Mutating a minibinder against bacterial lactate dehydrogenase

The target, bacterial lactate dehydrogenase (possibly a single domain of it): MDVLLGQIREGLDYLTIQGKKVNKIKMNPNIFEKMTNKLMDVEVSDGAITVFGITIEADKNIEVYAFVMDEVT

The starting minibinder, 80 residues long: SELMRRLREELFKRYRDDEQMREAFERKYERYDRRLREAKSEEERREVLRKIILTAILQSPQAPSDFDDEVEEILEKLLN

Predicted structure:
């Protein structure tokens, strides 16, 4: 789990350098559950939590995780 | 508790410009303190504290990719 979250941190930094804005992260439900199990008293509102200041939500159509970005001009 | 006070002090020193992390931590402070007091052994208390630190750091938009190293560093500082 720590490796995956580290990769997400690096991906967020890369996308910021590219001038992109990340709205949220979608994550496989099984992986999402593993993440929340390592945290203390997290509140899962509407199937989502905040990590790195970004909303992460579970989505069964996602194999691992995916960044959801604004449409950039 | 004094352990929770020292944790808050350490986190806010390291993340002093991160209002989002500070507000999230303050909102949960009493629940975290209760969980630490409910721990029945030093091993359990250490694991509860580790989870609290991890949860708090991950609320920061600026948490580094090697946040796990920082979690352990803070944990050792508070328990020594």
């Amino acid at each position: 789990m720590d490796v995956l979250l580290g990769q997400i941190r690096e991906g967020l930094d890369y996308l910021t350098i590219q001038g992109k804005k990340v709205n949220k992260i979608k994550m496989n439900p099984n992986i999402f559950e593993k993440m929340t199990n390592k945290l203390m008293d997290v509140e899962v509102s509407d199937g989502a939590i905040t990590v790195f200041g970004i909303t992460i939500e579970a989505d069964k159509n996602i194999e691992v995780y995916a960044f959801v970005m604004d449409e950039v001009t | 508790s004094e352990l929770m006070r020292r944790l808050r002090e350490e986190l806010f020193k390291r993340y002093r410009d991160d209002e989002q992390m500070r507000e999230a931590f303050e909102r949960k402070y009493e629940r975290y303190d209760r969980r630490l007091r409910e721990a029945k052994s030093e091993e359990e208390r250490r694991e509860v504290l580790r989870k609290i630190i991890l949860t708090a750091i991950l609320q920061s938009p600026q948490a580094p990719s090697d946040f796990d190293d920082e979690v352990e560093e803070i944990l050792e500082k508070l328990l020594n």

All structures and binding changes described here were predicted by computation, and none was observed in an experiment.

The site on the target combined helical residues (D2, L5, G6, R9, E10, N37, K38), strand residues (T50, V51) and loop residues (L39, M40, D41, E43, F52, G53). At the start, binder helices 2 and 3 surrounded target M40 with Y32, R35, V48, K51 and I52, while binder R35 and R31 formed salt bridges with target D41 and E43, respectively. Binder L58, A63 and F67 gathered around target F52, and the binder loop between helices 3 and 4 ran past target R9. Each step was made from the running best, initially this design, and compared with it.

In step 1, P61Y + P64R was predicted to be strongly unfavorable for binding. In the binder loop, P61 had rested on target G53 and hydrogen-bonded through its backbone to target R9, which binder P64 only grazed. The variant could not be placed reliably on the target. Proline restricts the backbone, so losing both may have loosened the loop.

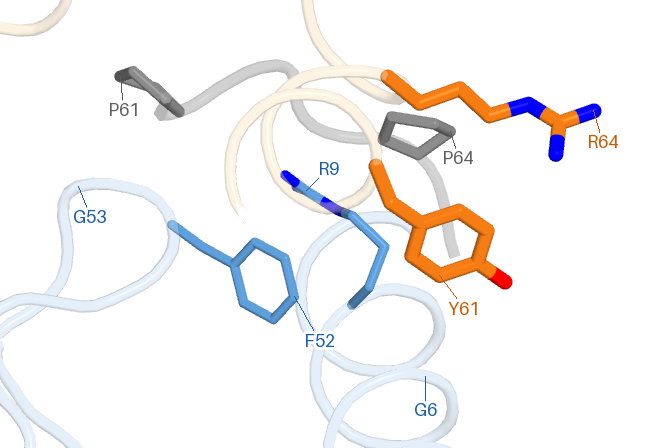
P61Y + P64R overlaid on the earlier pose, with old side chains in gray, new ones in orange, and target G6, R9, F52 and G53 in blue. In every panel, a dashed line is a polar contact in that particular model; the description keeps to bonds found in a majority of the models.

For step 2, K28R + V48A, the computed call was binding about unchanged, and the running best stayed in place. On binder helix 2, K28 had hydrogen-bonded to the backbone of target D41, whereas arginine only brushed target D41, V42 and E43. On helix 3, alanine gave up most of the packing of V48 against target M40. These contacts seemed dispensable in this setting.

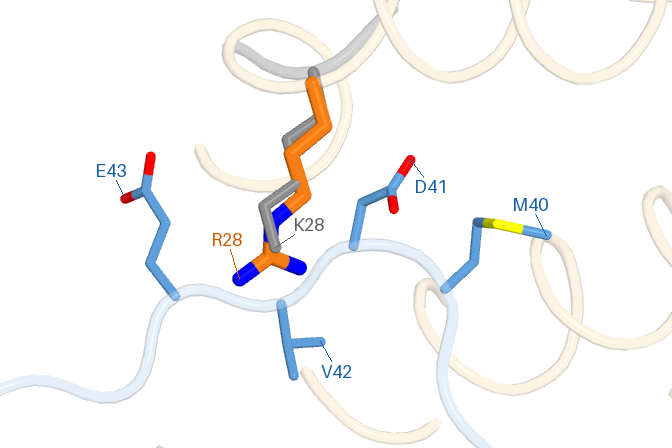
K28R beside target M40, D41, V42 and E43.

With Y32L + F67E in step 3, modelled engagement with the target faded. Binder Y32 had lain against target M40, and F67, on binder helix 4, against target D2, L5 and F52. No trustworthy arrangement emerged for the variant. Glutamate would plausibly suit neither the nonpolar patch nor the acidic D2, although the loss of the ring at binder position 32 could also have mattered.

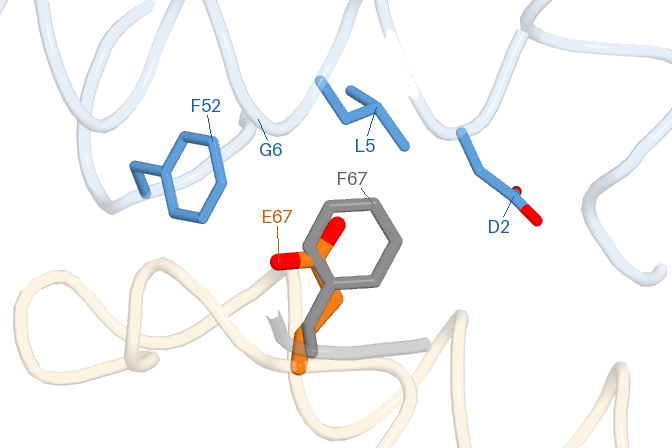
F67E beside target D2, L5, G6 and F52.

The S60G + A63Q variant of step 4 was expected to bind the target far worse. In the binder loop, S60 had only skimmed target F52 and G53, but A63 had sat against F52 with its backbone hydrogen-bonded to target R9. The new contacts were uncertain. Glutamine may have fitted poorly where a methyl group had been, and glycine may have added flexibility.

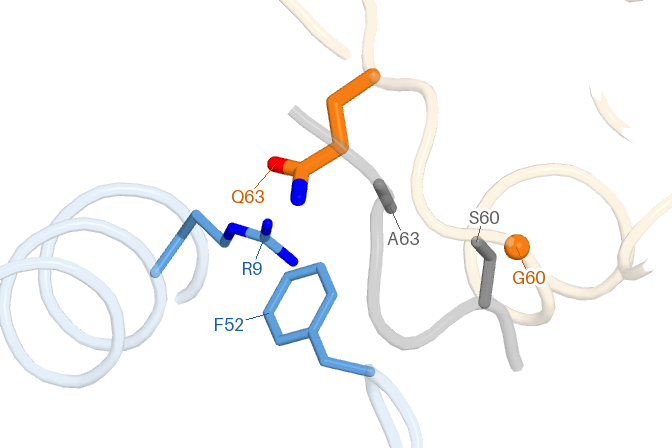
S60G + A63Q near target R9 and F52.

In step 5, L58M + F67L was computed to be unfavorable for binding. On binder helix 3, M58 kept the backbone hydrogen bond with target F52 and the contact with target V51, but packed against target L5 and L39 in place of F52. Binder L67 retained target L5 and F52 but no longer reached D2. Binder Q59 traded its hydrogen bond to target T50 for a backbone bond with G53, and binder A63 lost its bond to target R9. Even conservative hydrophobic swaps appeared to disturb the neighboring polar contacts.

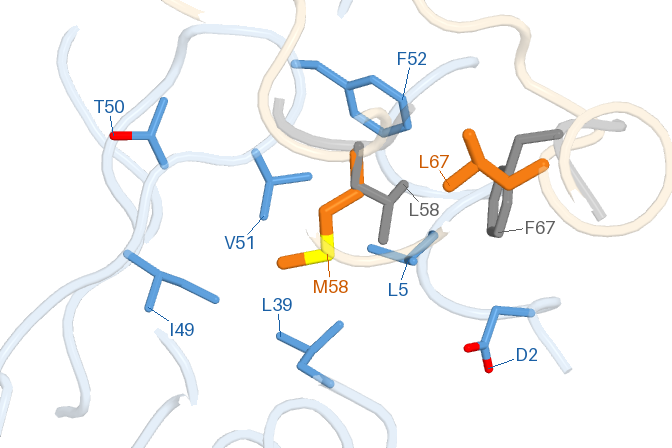
L58M + F67L among target D2, L5, L39, T50, V51 and F52.

For Q59M + P61I + F67M, step 6, predicted binding was greatly weakened relative to the running best. Methionine could not supply the side-chain hydrogen bond from binder Q59 to the backbone of target T50, and the binder also lost its proline over target G53 and its aromatic ring against target F52. With no dependable model of the complex, these possible causes could not be separated.

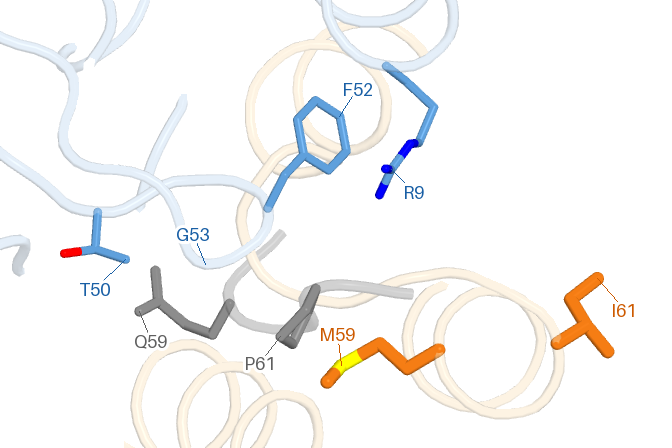
Q59M + P61I overlaid on the earlier pose, with target R9, T50, F52 and G53.

In step 7, the Y32W + Q59K variant's engagement was predicted to intensify, and it became the running best. Binder W32 still packed against target M40, and it added a hydrogen bond to that residue's backbone and packing against target D41. Binder K59 preserved the bond to the backbone of target T50. Tryptophan's broad ring and NH donor offered a likely explanation, though neither mutation was tried alone.

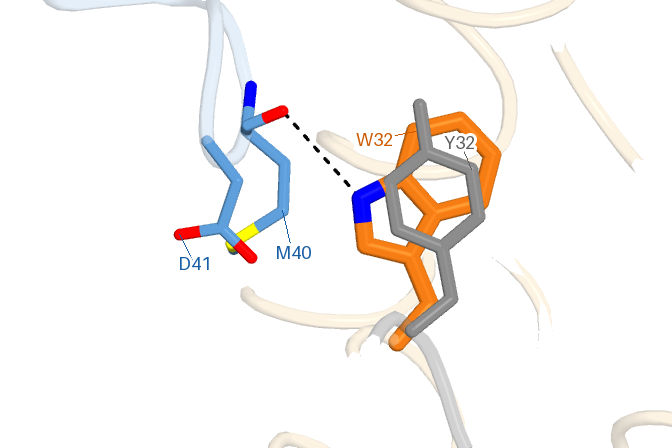
Y32W beside target M40 and D41.

The R31L + L36I + D68T variant of step 8 was modelled as binding better and was carried forward. On binder helix 4, D68 had held a negative charge close to target D2. Threonine kept the contact without the charge, which may have relieved repulsion. On helix 2, binder R31 was by now simply packing against target D41, as leucine also did, and position 36 had no stable contact before or after.

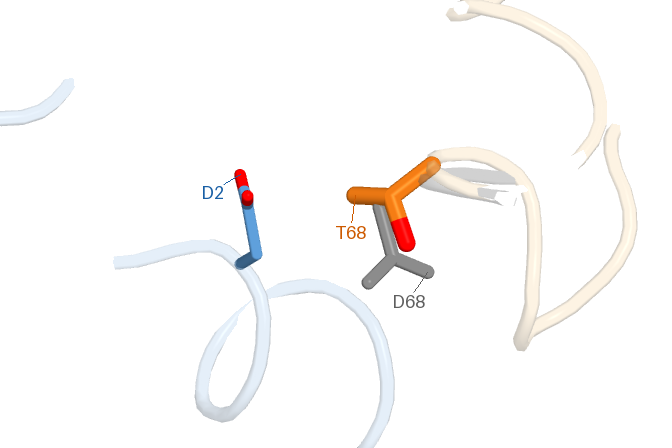
D68T beside target D2.

In step 9, R35Y + T55F was predicted to be highly unfavorable for binding. Binder R35 had packed against target M40 and paired with target D41, whereas tyrosine lost the salt bridge and scarcely reached M40. Binder T55, on helix 3, had touched target L39 and hydrogen-bonded to the M40 backbone, whereas phenylalanine lay against D41. Binder K28, L31 and W32 all lost contacts with D41. A new salt bridge to it from binder K59, and packing of binder L58 against target L39, apparently did not compensate.

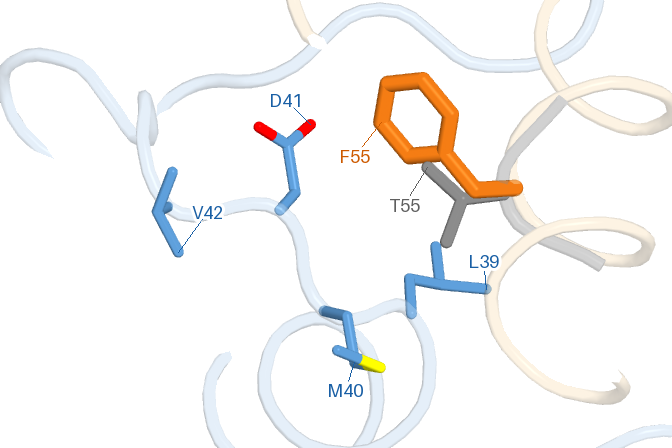
T55F beside target L39, M40, D41 and V42.

Step 10, Q20E + F67I, drew a computed call of much weaker binding. Q20, on binder helix 2, had been at the edge of target G53, while binder F67 had covered target D2, L5 and F52. The variant's position on the target was unresolved. Isoleucine may have been a poor substitute for the flat ring, but a cost from the new charge could not be excluded.

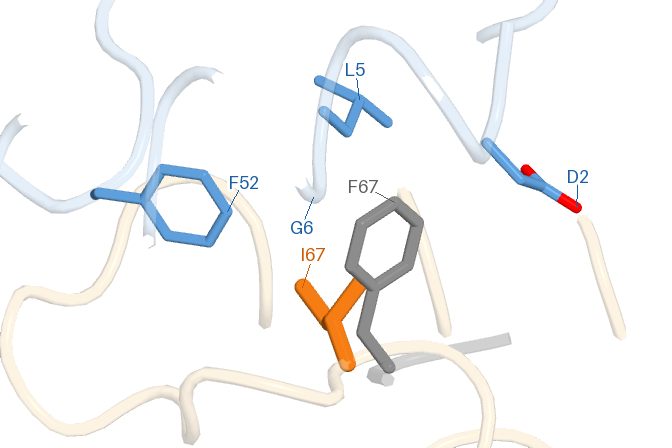
F67I beside target D2, L5, G6 and F52.

With L31R + A63S + E70L in step 11, engagement was expected to fade. Binder R31 still touched target D41, and position 70 on helix 4 made no lasting contact either way. Binder S63 stayed against target F52 but lost the backbone bond to target R9. Binder K59 exchanged its bond to target T50 for one with G53, and binder P61 gained contact with F52, suggesting that the loop had settled differently.

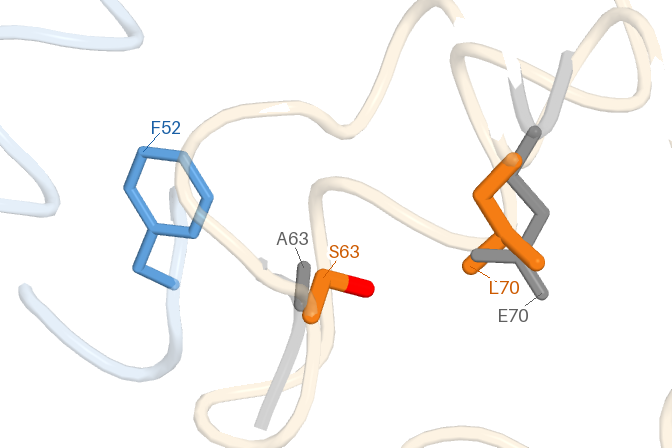
A63S + E70L shown with target F52.

The Q20L + A24H variant of step 12 was predicted to bind better and became the running best. Both mutations lay on binder helix 2, where L20 only grazed target T50 and G53, and H24, like the alanine, had no persistent contact. Elsewhere, binder K59 gained packing against T50 and a backbone bond with G53, and binder K51 reached target L39. Binder W32, V48 and L54 lost packing against target D41, M40 and K38, respectively. The mutated residues' own contacts did not explain the gain, which may have been indirect.

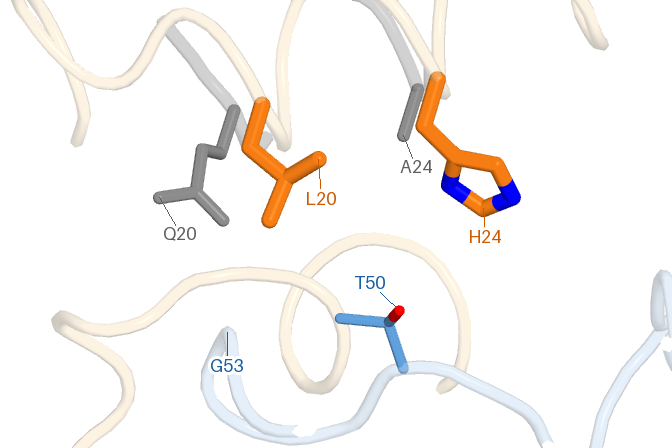
Q20L + A24H shown with target T50 and G53.

In step 13, K28H + A63I was computed to be very unfavorable for binding. Binder K28 had bonded to the backbone of target D41 and formed a salt bridge with target E43, while histidine offered only packing and a hydrogen bond to E43. Binder I63 touched target F52 but lost the bond to target R9. Binder F67 came away from F52 and binder K51 from target L39, although binder T55 gained packing against target M40. Isoleucine may have crowded the cluster around F52.

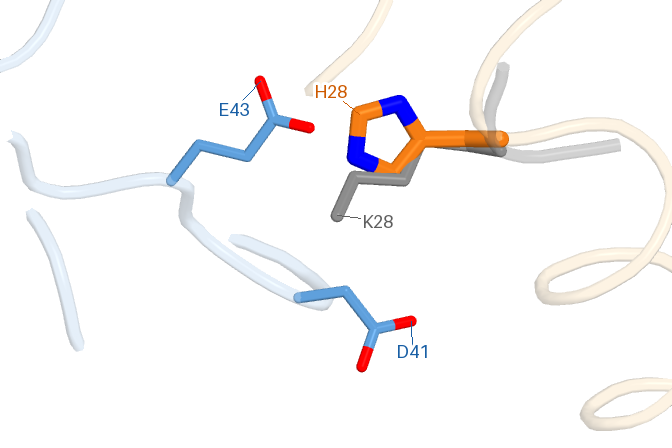
K28H beside target D41 and E43.

For step 14, P61A + A63G, modelled binding was sharply weakened relative to the running best. These binder residues had hydrogen-bonded to target R9 through backbone atoms, which the replacements also possessed, yet no reliable complex was found. The proline ring and the alanine methyl probably helped to position that backbone while packing against target G53 and F52.

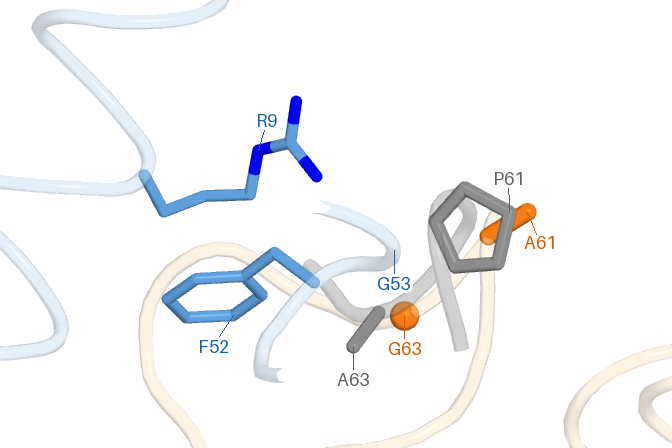
P61A + A63G overlaid on the earlier pose, with target R9, F52 and G53.

In step 15, the K28L + K59A + P61F variant's predicted engagement fell steeply. The mutations removed the binder lysine serving target D41 and E43, the lysine serving target T50, and the loop proline over target G53. The variant's placement was too uncertain to describe, but nonpolar side chains could not have replaced the lysines' polar bonds.

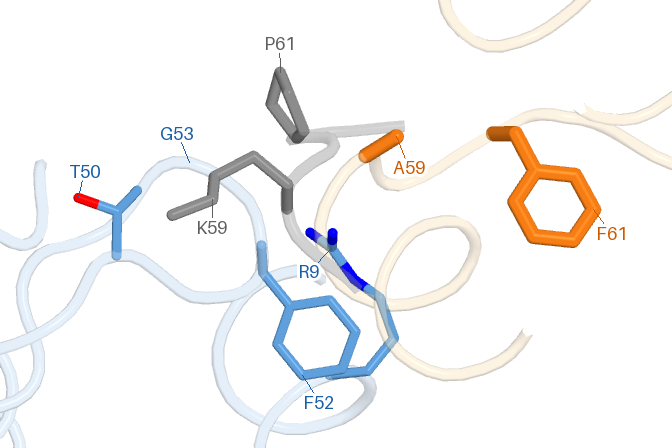
K59A + P61F overlaid on the earlier pose, with target R9, T50, F52 and G53.

The P64L + F67L variant of step 16 was expected to bind far worse. Binder P64 had made only glancing contact with target R9 and F52, while binder F67 had packed against target D2, L5 and F52. No convincing bound arrangement emerged. F67L had been part of a smaller loss in step 5, hinting that P64 supported the loop's shape, though the background and partner mutation differed.

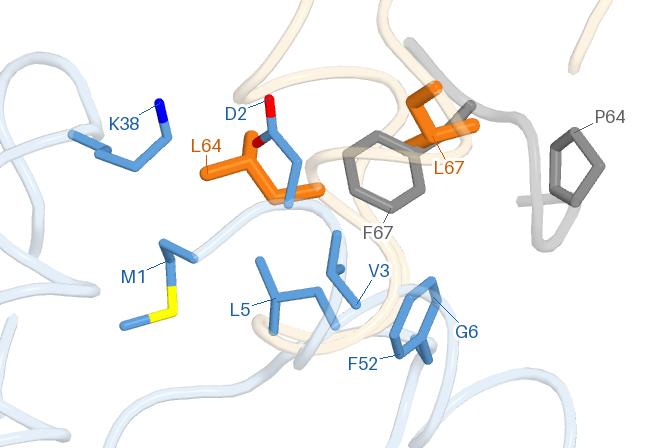
P64L + F67L shown with target D2, L5, G6, K38 and F52.

In step 17, K28I + T55Q was predicted to be strongly unfavorable for binding. Binder I28 lost the lysine's bonds to target D41 and E43 and merely brushed target V42. Binder Q55 kept the packing against target L39 and hydrogen-bonded to the backbones of both L39 and M40, and binder K59 gained a salt bridge with D41. However, binder L31 and W32 lost contacts with D41, and binder R35 its packing against M40. The new polar bonds seemingly did not repay the loosening of helix 2 from the target.

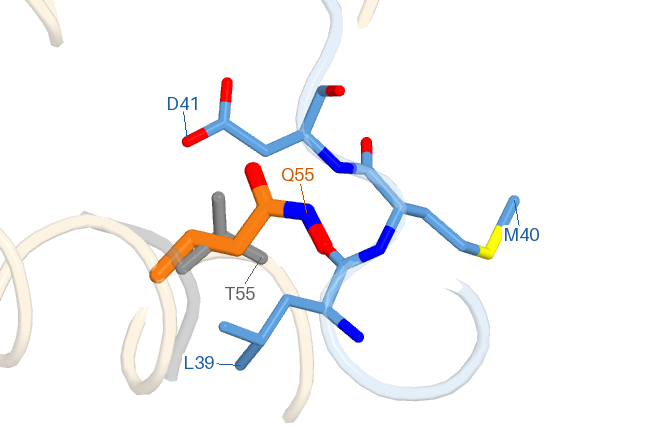
T55Q beside target L39, M40 and D41.

The overall best was the design from step 12, carrying Q20L + A24H + R31L + Y32W + L36I + Q59K + D68T, and it was predicted to bind far better than the start. Its sequence was: SELMRRLREELFKRYRDDELMREHFERKYELWDRRIREAKSEEERREVLRKIILTAILKSPQAPSDFTDEVEEILEKLLN

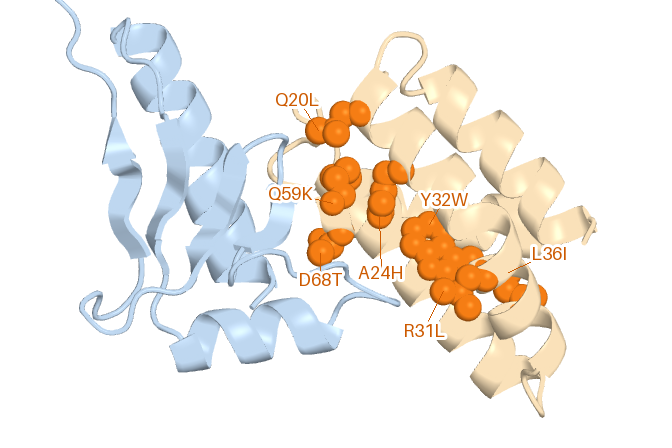
The final complex, with the target in pale blue, the binder in pale orange, and side chains that differ from the start as orange spheres.

Around the target's loop from L39 to E43, the predictions favored nonpolar packing edged with hydrogen-bond donors and positive charge. Binder W32, R35, K51 and I52 enclosed target M40, and the small, polar T55 bonded to its backbone. Binder R27, K28 and R35 met the acidic target E43 and D41. Around target F52, the predictions favored leucine at binder position 58, alanine at 63 and phenylalanine at 67. They also favored a loop that kept P61 and P64 and presented its backbone to target R9, a donor such as lysine at binder position 59 for target T50, and an uncharged residue at binder position 68 beside target D2.

Because mutations always came in groups, these preferences for individual positions remained inferences. The predictions consistently disfavored combinations that replaced the binder's loop prolines, A63 or F67, that enlarged T55, or that removed the positive charge at binder position 28 or 35.